The target is a CRISPR-associated protein from Spirochaetales.

Target sequence: MPRTFCLLNHVLTQKQLAELGEKFNSIEVVYPEKNLAELWAQIPPEKSNEEVVGSVVSWLKGESAPGDLFIIQGEFGSTFTLVDFALKNGLVPLYATTRRVAKESRSGETVRREYVFEHVCFKKYQYFE

Starting minibinder sequence: SEIEEKRRKIEELAKSIAAKAGSFEEGLEILAKEKDPVLAFYAIRELLEELKEKLGDEEAPTWDERVELFHEFLKAAGGEPERAVLRQ

All structures and outcomes here come from computation rather than measurement.

## Step 1

Problem: Is changing binder isoleucine 10 to valine predicted to help or harm binding?

Solution: Neither, really, so the starting design remains the parent sequence, the best so far. Ile10, in helix 1, rests against target Met1. The variant cannot be placed reliably, leaving the shorter valine's contacts unknown.

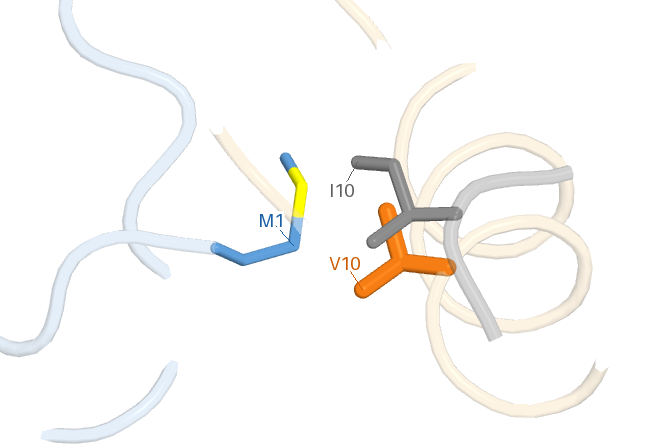
Isoleucine 10 to valine beside target Met1, with the old side chain gray, the new one orange and the target blue. These views use one predicted model apiece and draw its polar contacts as dashes; some don't hold up in repeat predictions, and the text doesn't count them.

## Step 2

Problem: Is the predicted effect of valine 85 to serine on affinity enhancing, neutral or detrimental?

Solution: Neutral, and the substitution is dropped. In helix 5, Val85 grazes target Lys124, while serine grazes target Asn25. The binder shifts, bringing its Arg45 to target Ala65 and the Met1 backbone without a net benefit.

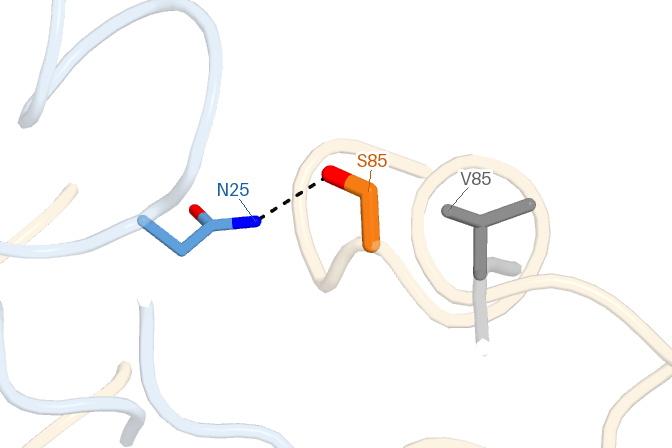
Valine 85 to serine near target Asn25, with the old binder overlaid on the new pose.

## Step 3

Problem: Would a variant with isoleucine 10 to arginine and glutamate 49 to tyrosine be expected to bind less well than the parent sequence?

Solution: Yes, it is predicted to bind less well, and neither is kept. Tyrosine cannot preserve the salt bridge from Glu49, in helix 3, to target Arg3, and arginine puts a charge where Ile10 meets hydrophobic target Met1. Either could be costly, but no dependable pose shows the new contacts.

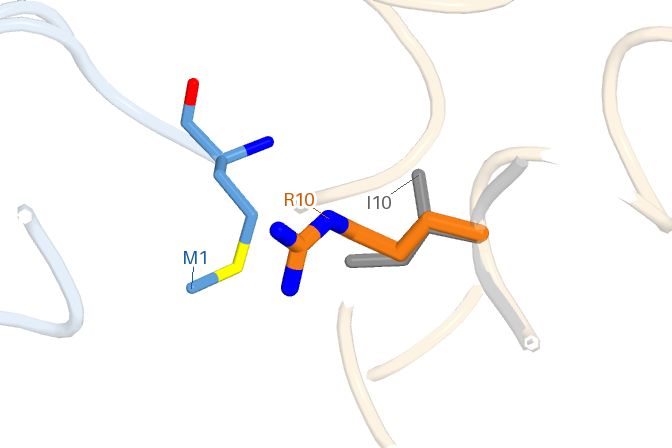
Isoleucine 10 to arginine near target Met1, overlaid on the earlier pose.

## Step 4

Problem: Does alanine 76 to isoleucine disrupt the modelled association with the target?

Solution: No, modelled association is promoted, and this becomes the parent sequence. Neither residue at this helix 4 position makes lasting contact with the target, so the effect is probably indirect. Binder Phe41 now meets target Gly67, and binder Arg45 hydrogen-bonds to the target's Glu63 backbone. Binder Trp63 gains target Phe85, giving up packing against Ala65 and Pro66 and a hydrogen bond to Asn89.

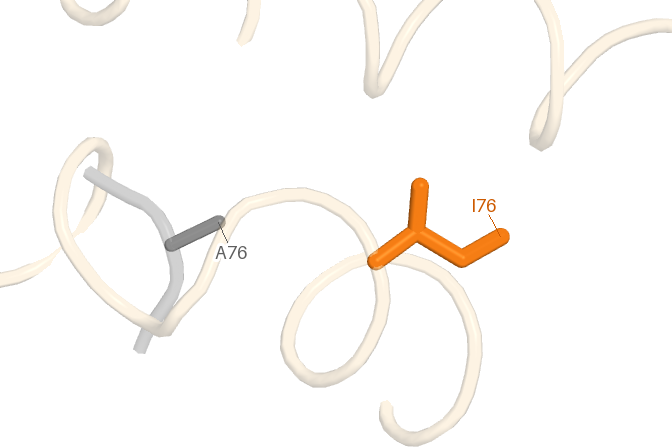
Alanine 76 to isoleucine, with the old binder overlaid on the new pose and no target residue close enough to draw.

## Step 5

Problem: With phenylalanine 24 to lysine and glutamate 82 to tyrosine, does the binder lose or gain predicted affinity?

Solution: It gains predicted affinity, and both carry forward. Position 24, in helix 2, has no stable target contact before or after. Glu82, in helix 5, has none either, but Tyr82 lies against target Gly90 and hydrogen-bonds to the Leu91 backbone. Glycine leaves room for a ring to approach the main chain, making tyrosine a plausible contributor, though it is not tested alone.

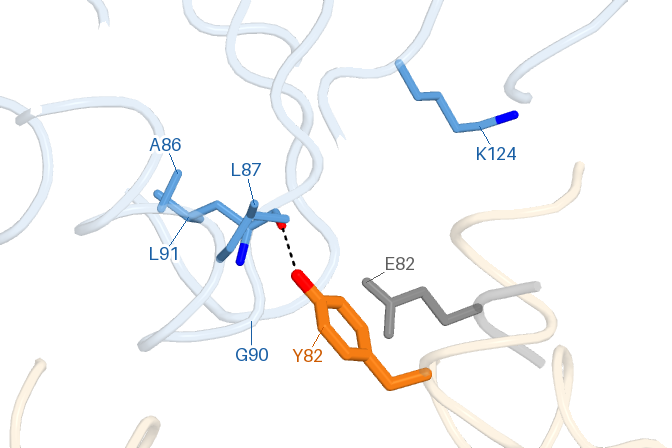
Glutamate 82 to tyrosine among target Leu87, Gly90 and Leu91.

## Step 6

Problem: Are arginine 7 to glutamate, isoleucine 10 to valine, alanine 60 to glutamate and histidine 71 to lysine together predicted to help or harm binding?

Solution: They help predicted binding, and all join the parent sequence. Glu7 keeps arginine's packing against target Met1, Val10 only brushes that residue, and loop position 60 still has no lasting contact. In helix 4, Lys71 trades histidine's hydrogen bond to the target's Lys88 backbone for glancing contact with Lys88 and Asn89. These changes do not explain the gain. It may arise elsewhere, as binder Ile3 reaches target Asn25 and binder Arg45 bonds to the target's Pro66 backbone.

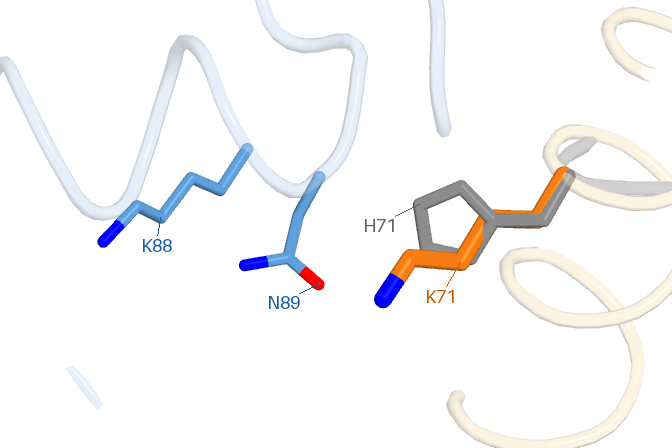
Histidine 71 to lysine beside target Lys88 and Asn89.

## Step 7

Problem: Classify the combined effect of isoleucine 3 to leucine, glutamate 7 to glutamine, arginine 87 to lysine and glutamine 88 to aspartate on computed affinity: enhancing, neutral or detrimental?

Solution: Detrimental, so the parent sequence stands. In helix 1, Leu3 adds target Ile27 to its contacts and Gln7 hydrogen-bonds to target Asn25, but binder Lys6 loses hold of both Met1 and Asn25. At the binder's far end, Asp88 retains a backbone hydrogen bond to target Lys124, whereas Lys87 loses the one arginine makes. The losses may outweigh the additions.

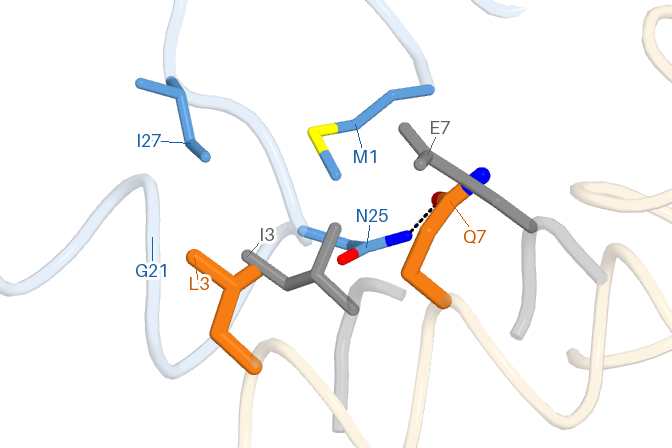
Isoleucine 3 to leucine and glutamate 7 to glutamine near target Met1, Gly21, Asn25 and Ile27.

## Step 8

Problem: Would glutamate 7 to aspartate with arginine 45 to valine be expected to make the binder bind less well?

Solution: Yes, predicted binding is weaker, and both are discarded. Asp7 stays against target Met1 and adds a hydrogen bond to its backbone. In helix 3, however, short, uncharged Val45 cannot replace arginine's salt bridge to target Asp68 or its bond to the Pro66 backbone. That seems the likelier cost, although binder Lys6 also loses its bond to target Asn25.

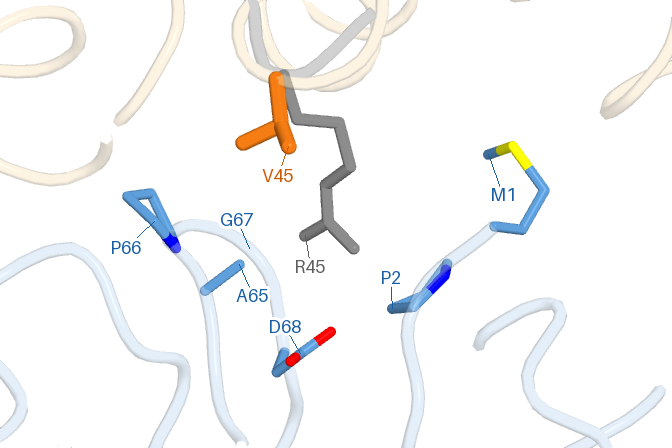
Arginine 45 to valine near target Ala65, Pro66 and Asp68.

## Step 9

Problem: Do tyrosine 42 to phenylalanine, arginine 45 to serine and arginine 66 to glycine disrupt the modelled association?

Solution: Yes, severely, and none is kept. In the parent sequence, Tyr42 hydrogen-bonds to the target's Gly67 backbone, Arg45 pairs with target Asp68, and Arg66 bonds to the target's Ser64 backbone. The substitutions remove the groups suited to these interactions, and glycine may also loosen helix 4. Without a trustworthy pose, these explanations remain inferences.

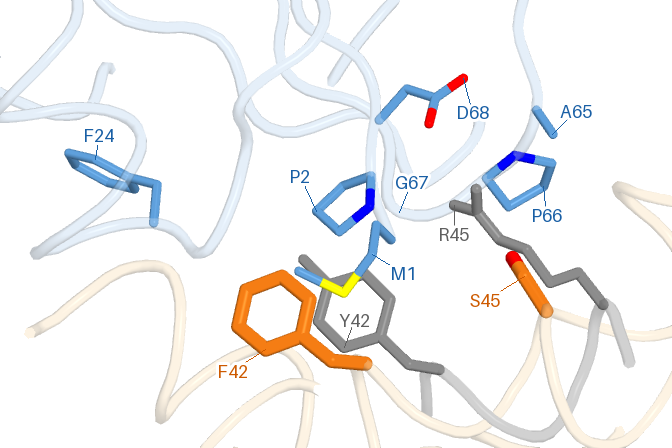
Tyrosine 42 to phenylalanine and arginine 45 to serine near target Pro2, Pro66, Gly67 and Asp68.

## Step 10

Problem: Is predicted affinity lost or gained with glycine 27 to alanine, isoleucine 44 to alanine and glutamate 58 to aspartate?

Solution: It is gained, giving a new parent sequence. These positions, in helix 2, helix 3 and a loop respectively, have no persistent target contact before or after, and binder Arg66 loses its bond to target Ser64. The contacts therefore do not explain the result. Alanine favors helices more than glycine does, so a steadier fold is one possibility.

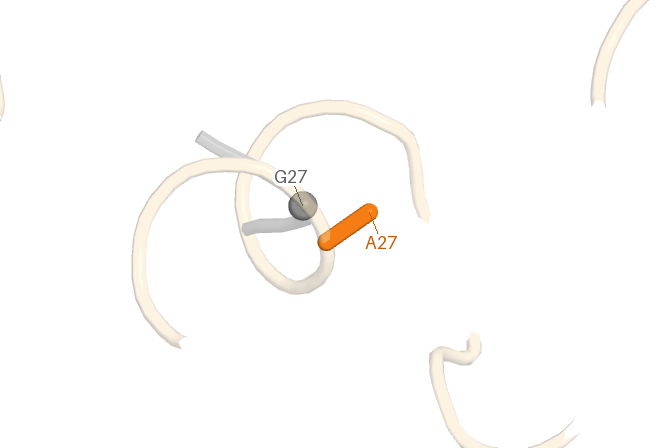
Glycine 27 to alanine, with no target residue close enough to draw.

## Step 11

Problem: Do arginine 66 to alanine, valine 67 to alanine, phenylalanine 70 to leucine and leucine 86 to isoleucine help or harm predicted binding?

Solution: They harm it greatly and are dropped. In helix 4 of the parent sequence, Arg66 meets target Ala65, Val67 skims target Pro66 and Asn89, and Phe70 covers target Pro66, Asn89 and Gly90. Shrinking them together probably strips away packing. Isoleucine also moves the side-chain branch where Leu86 meets target Val92. The variant's placement is uncertain, and no single substitution can be blamed.

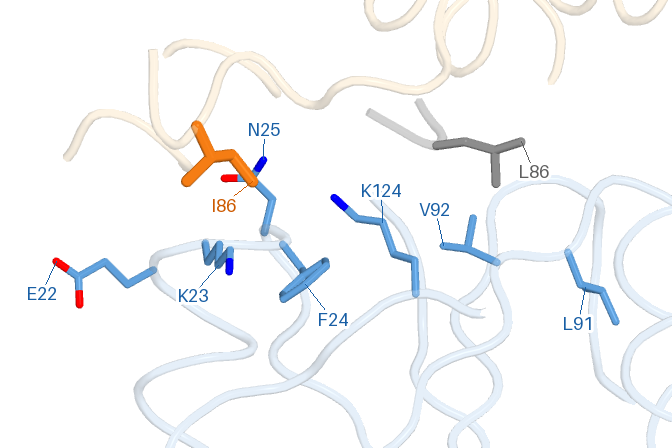
Leucine 86 to isoleucine near target Phe24, Val92 and Lys124, overlaid on the earlier pose.

## Step 12

Problem: Is arginine 66 to asparagine with leucine 86 to tryptophan enhancing, neutral or detrimental for computed affinity?

Solution: Strongly detrimental, leaving the parent sequence unchanged. No reliable pose emerges. Asparagine may be too short to reach target Ala65 as Arg66 does, while tryptophan may be too bulky for leucine's place against target Val92, straining the backbone hydrogen bond to target Lys124.

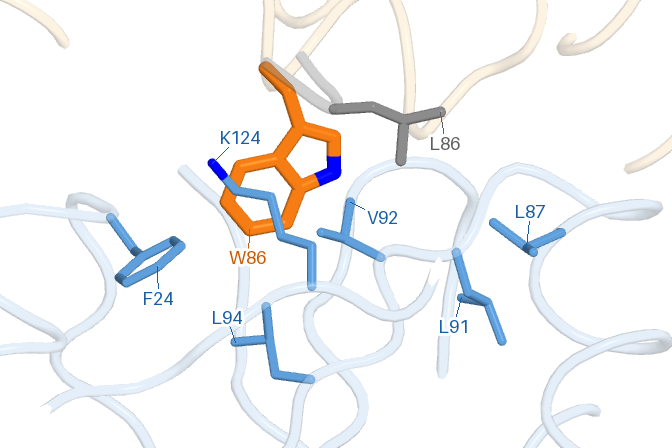
Leucine 86 to tryptophan near target Phe24, Val92 and Lys124, overlaid on the earlier pose.

## Step 13

Problem: Would a variant with tyrosine 42 to phenylalanine and arginine 45 to lysine be expected to bind less well?

Solution: Yes, far less well by prediction, and it is set aside. Phenylalanine lacks the hydroxyl that presumably bonds to the target's Gly67 backbone. Lysine keeps the charge, but lacks the broad guanidinium group that may let arginine engage target Asp68 and the Pro66 backbone at once. The new contacts cannot be modelled with confidence, so either conservative change could be responsible.

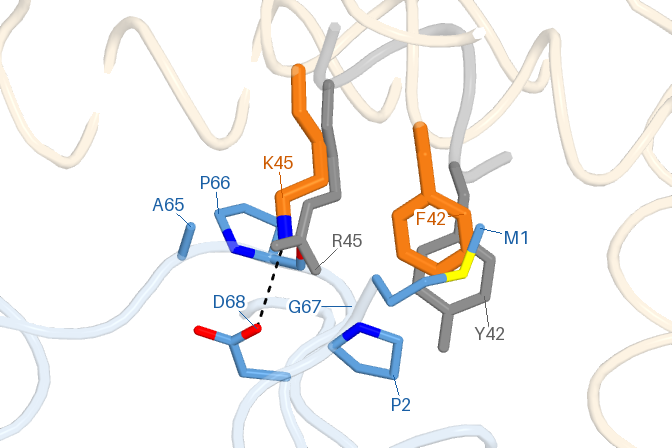
Arginine 45 to lysine and tyrosine 42 to phenylalanine beside target Pro66, Gly67 and Asp68.

## Step 14

Problem: Do lysine 6 to arginine and leucine 86 to phenylalanine disrupt the predicted association?

Solution: Yes, it is heavily disrupted, and neither carries forward. Arg6 keeps contact with target Met1 and the hydrogen bond to Asn25, but no longer packs against Asn25. Phe86 retains leucine's interactions and adds packing against target Phe24 and Lys124. Meanwhile, binder Trp63 and Arg66 lose their packing against target Ser64 and Ala65, respectively. A larger side chain may be unsettling helix 4 from a distance, though the contacts hardly explain so large a drop.

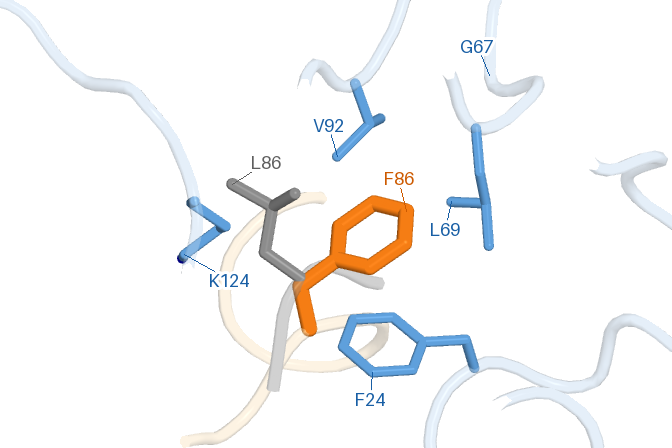
Leucine 86 to phenylalanine near target Phe24, Val92 and Lys124, with the old binder overlaid on the new pose.

## Step 15

Problem: Does the binder lose or gain predicted affinity with glutamate 7 to leucine, tyrosine 42 to histidine, tyrosine 82 to phenylalanine and arginine 87 to tyrosine?

Solution: It loses a great deal of predicted affinity, and all are rejected. Phe82 lacks the hydroxyl suited to the target's Leu91 backbone, and His42 may fall short of target Gly67. The other substitutions alter residues that meet target Met1 and Lys124. With the pose unresolved, the tyrosines' hydrogen bonds are only suspects.

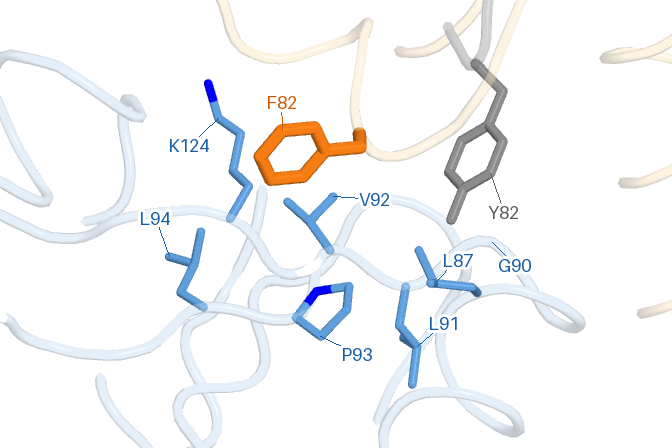
Tyrosine 82 to phenylalanine near target Gly90 and Leu91, overlaid on the earlier pose.

## Step 16

Problem: Are phenylalanine 41 to arginine and tyrosine 82 to alanine predicted to help or harm binding?

Solution: They harm predicted binding and are not kept. Phe41, in helix 3, lies against target Pro66 and Gly67, whereas arginine only grazes Gly67 and Val92. Ala82 gives up tyrosine's contacts with target Gly90 and Leu91. Both patches seem to suit flat rings, though the two effects cannot be separated.

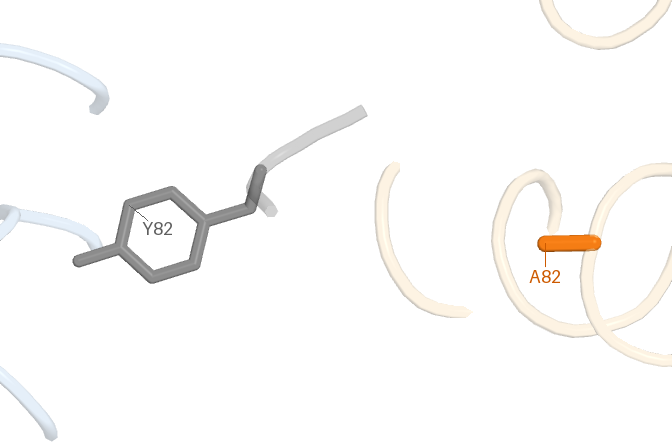
Tyrosine 82 to alanine, with the old binder overlaid on the new pose and no target residue close enough to draw.

## What the predictions favor

The best design comes from step 10 and also carries the substitutions of steps 4, 5 and 6. Its predicted binding is far better than the starting design's, and its interface is modelled with confidence.

Final sequence: SEIEEKERKVEELAKSIAAKAGSKEEALEILAKEKDPVLAFYAARELLEELKEKLGDDEEPTWDERVELFKEFLKIAGGEPYRAVLRQ

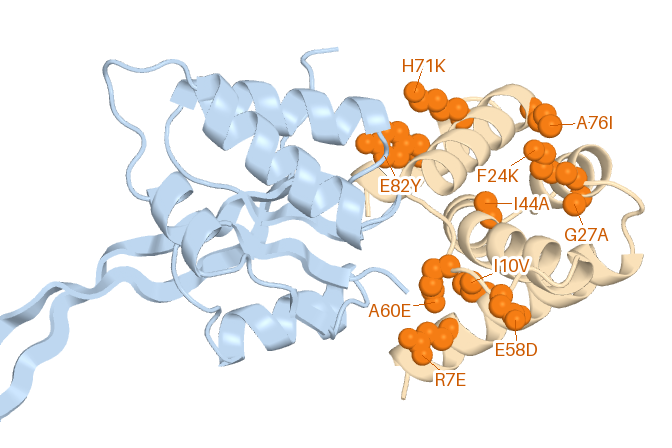
The final complex, with the target pale blue, the binder pale orange and side chains that differ from the start as orange spheres.

The predictions favor a binder that surrounds the target's Ser64 to Asp68 stretch. On the binder, that means aromatic rings at Phe41 and Phe70, a ring with a hydroxyl at Tyr42, and Arg45 to join target Asp68 and the Pro66 backbone. Bulky Trp63 spans target Leu60, Lys61, Ser64, Phe85 and Asn89, while long Arg66 reaches target Ala65.

In helix 5, the favored residues are Tyr82 against target Gly90 and Leu91, and the moderately sized, hydrophobic Leu86 against target Val92, with backbone hydrogen bonds linking binder residues 86 to 88 to target Lys124. In helix 1, Ile3, Lys6 and Glu7 together cover target Met1, Gly21 and Asn25, with lysine supplying a hydrogen bond.

The predictions argue against removing the binder's interface rings or tyrosine hydroxyls, shortening Arg66, or replacing Arg45 or Leu86, even with similar residues. Each of these warnings rests on combined substitutions, so the cost of any one change remains an inference.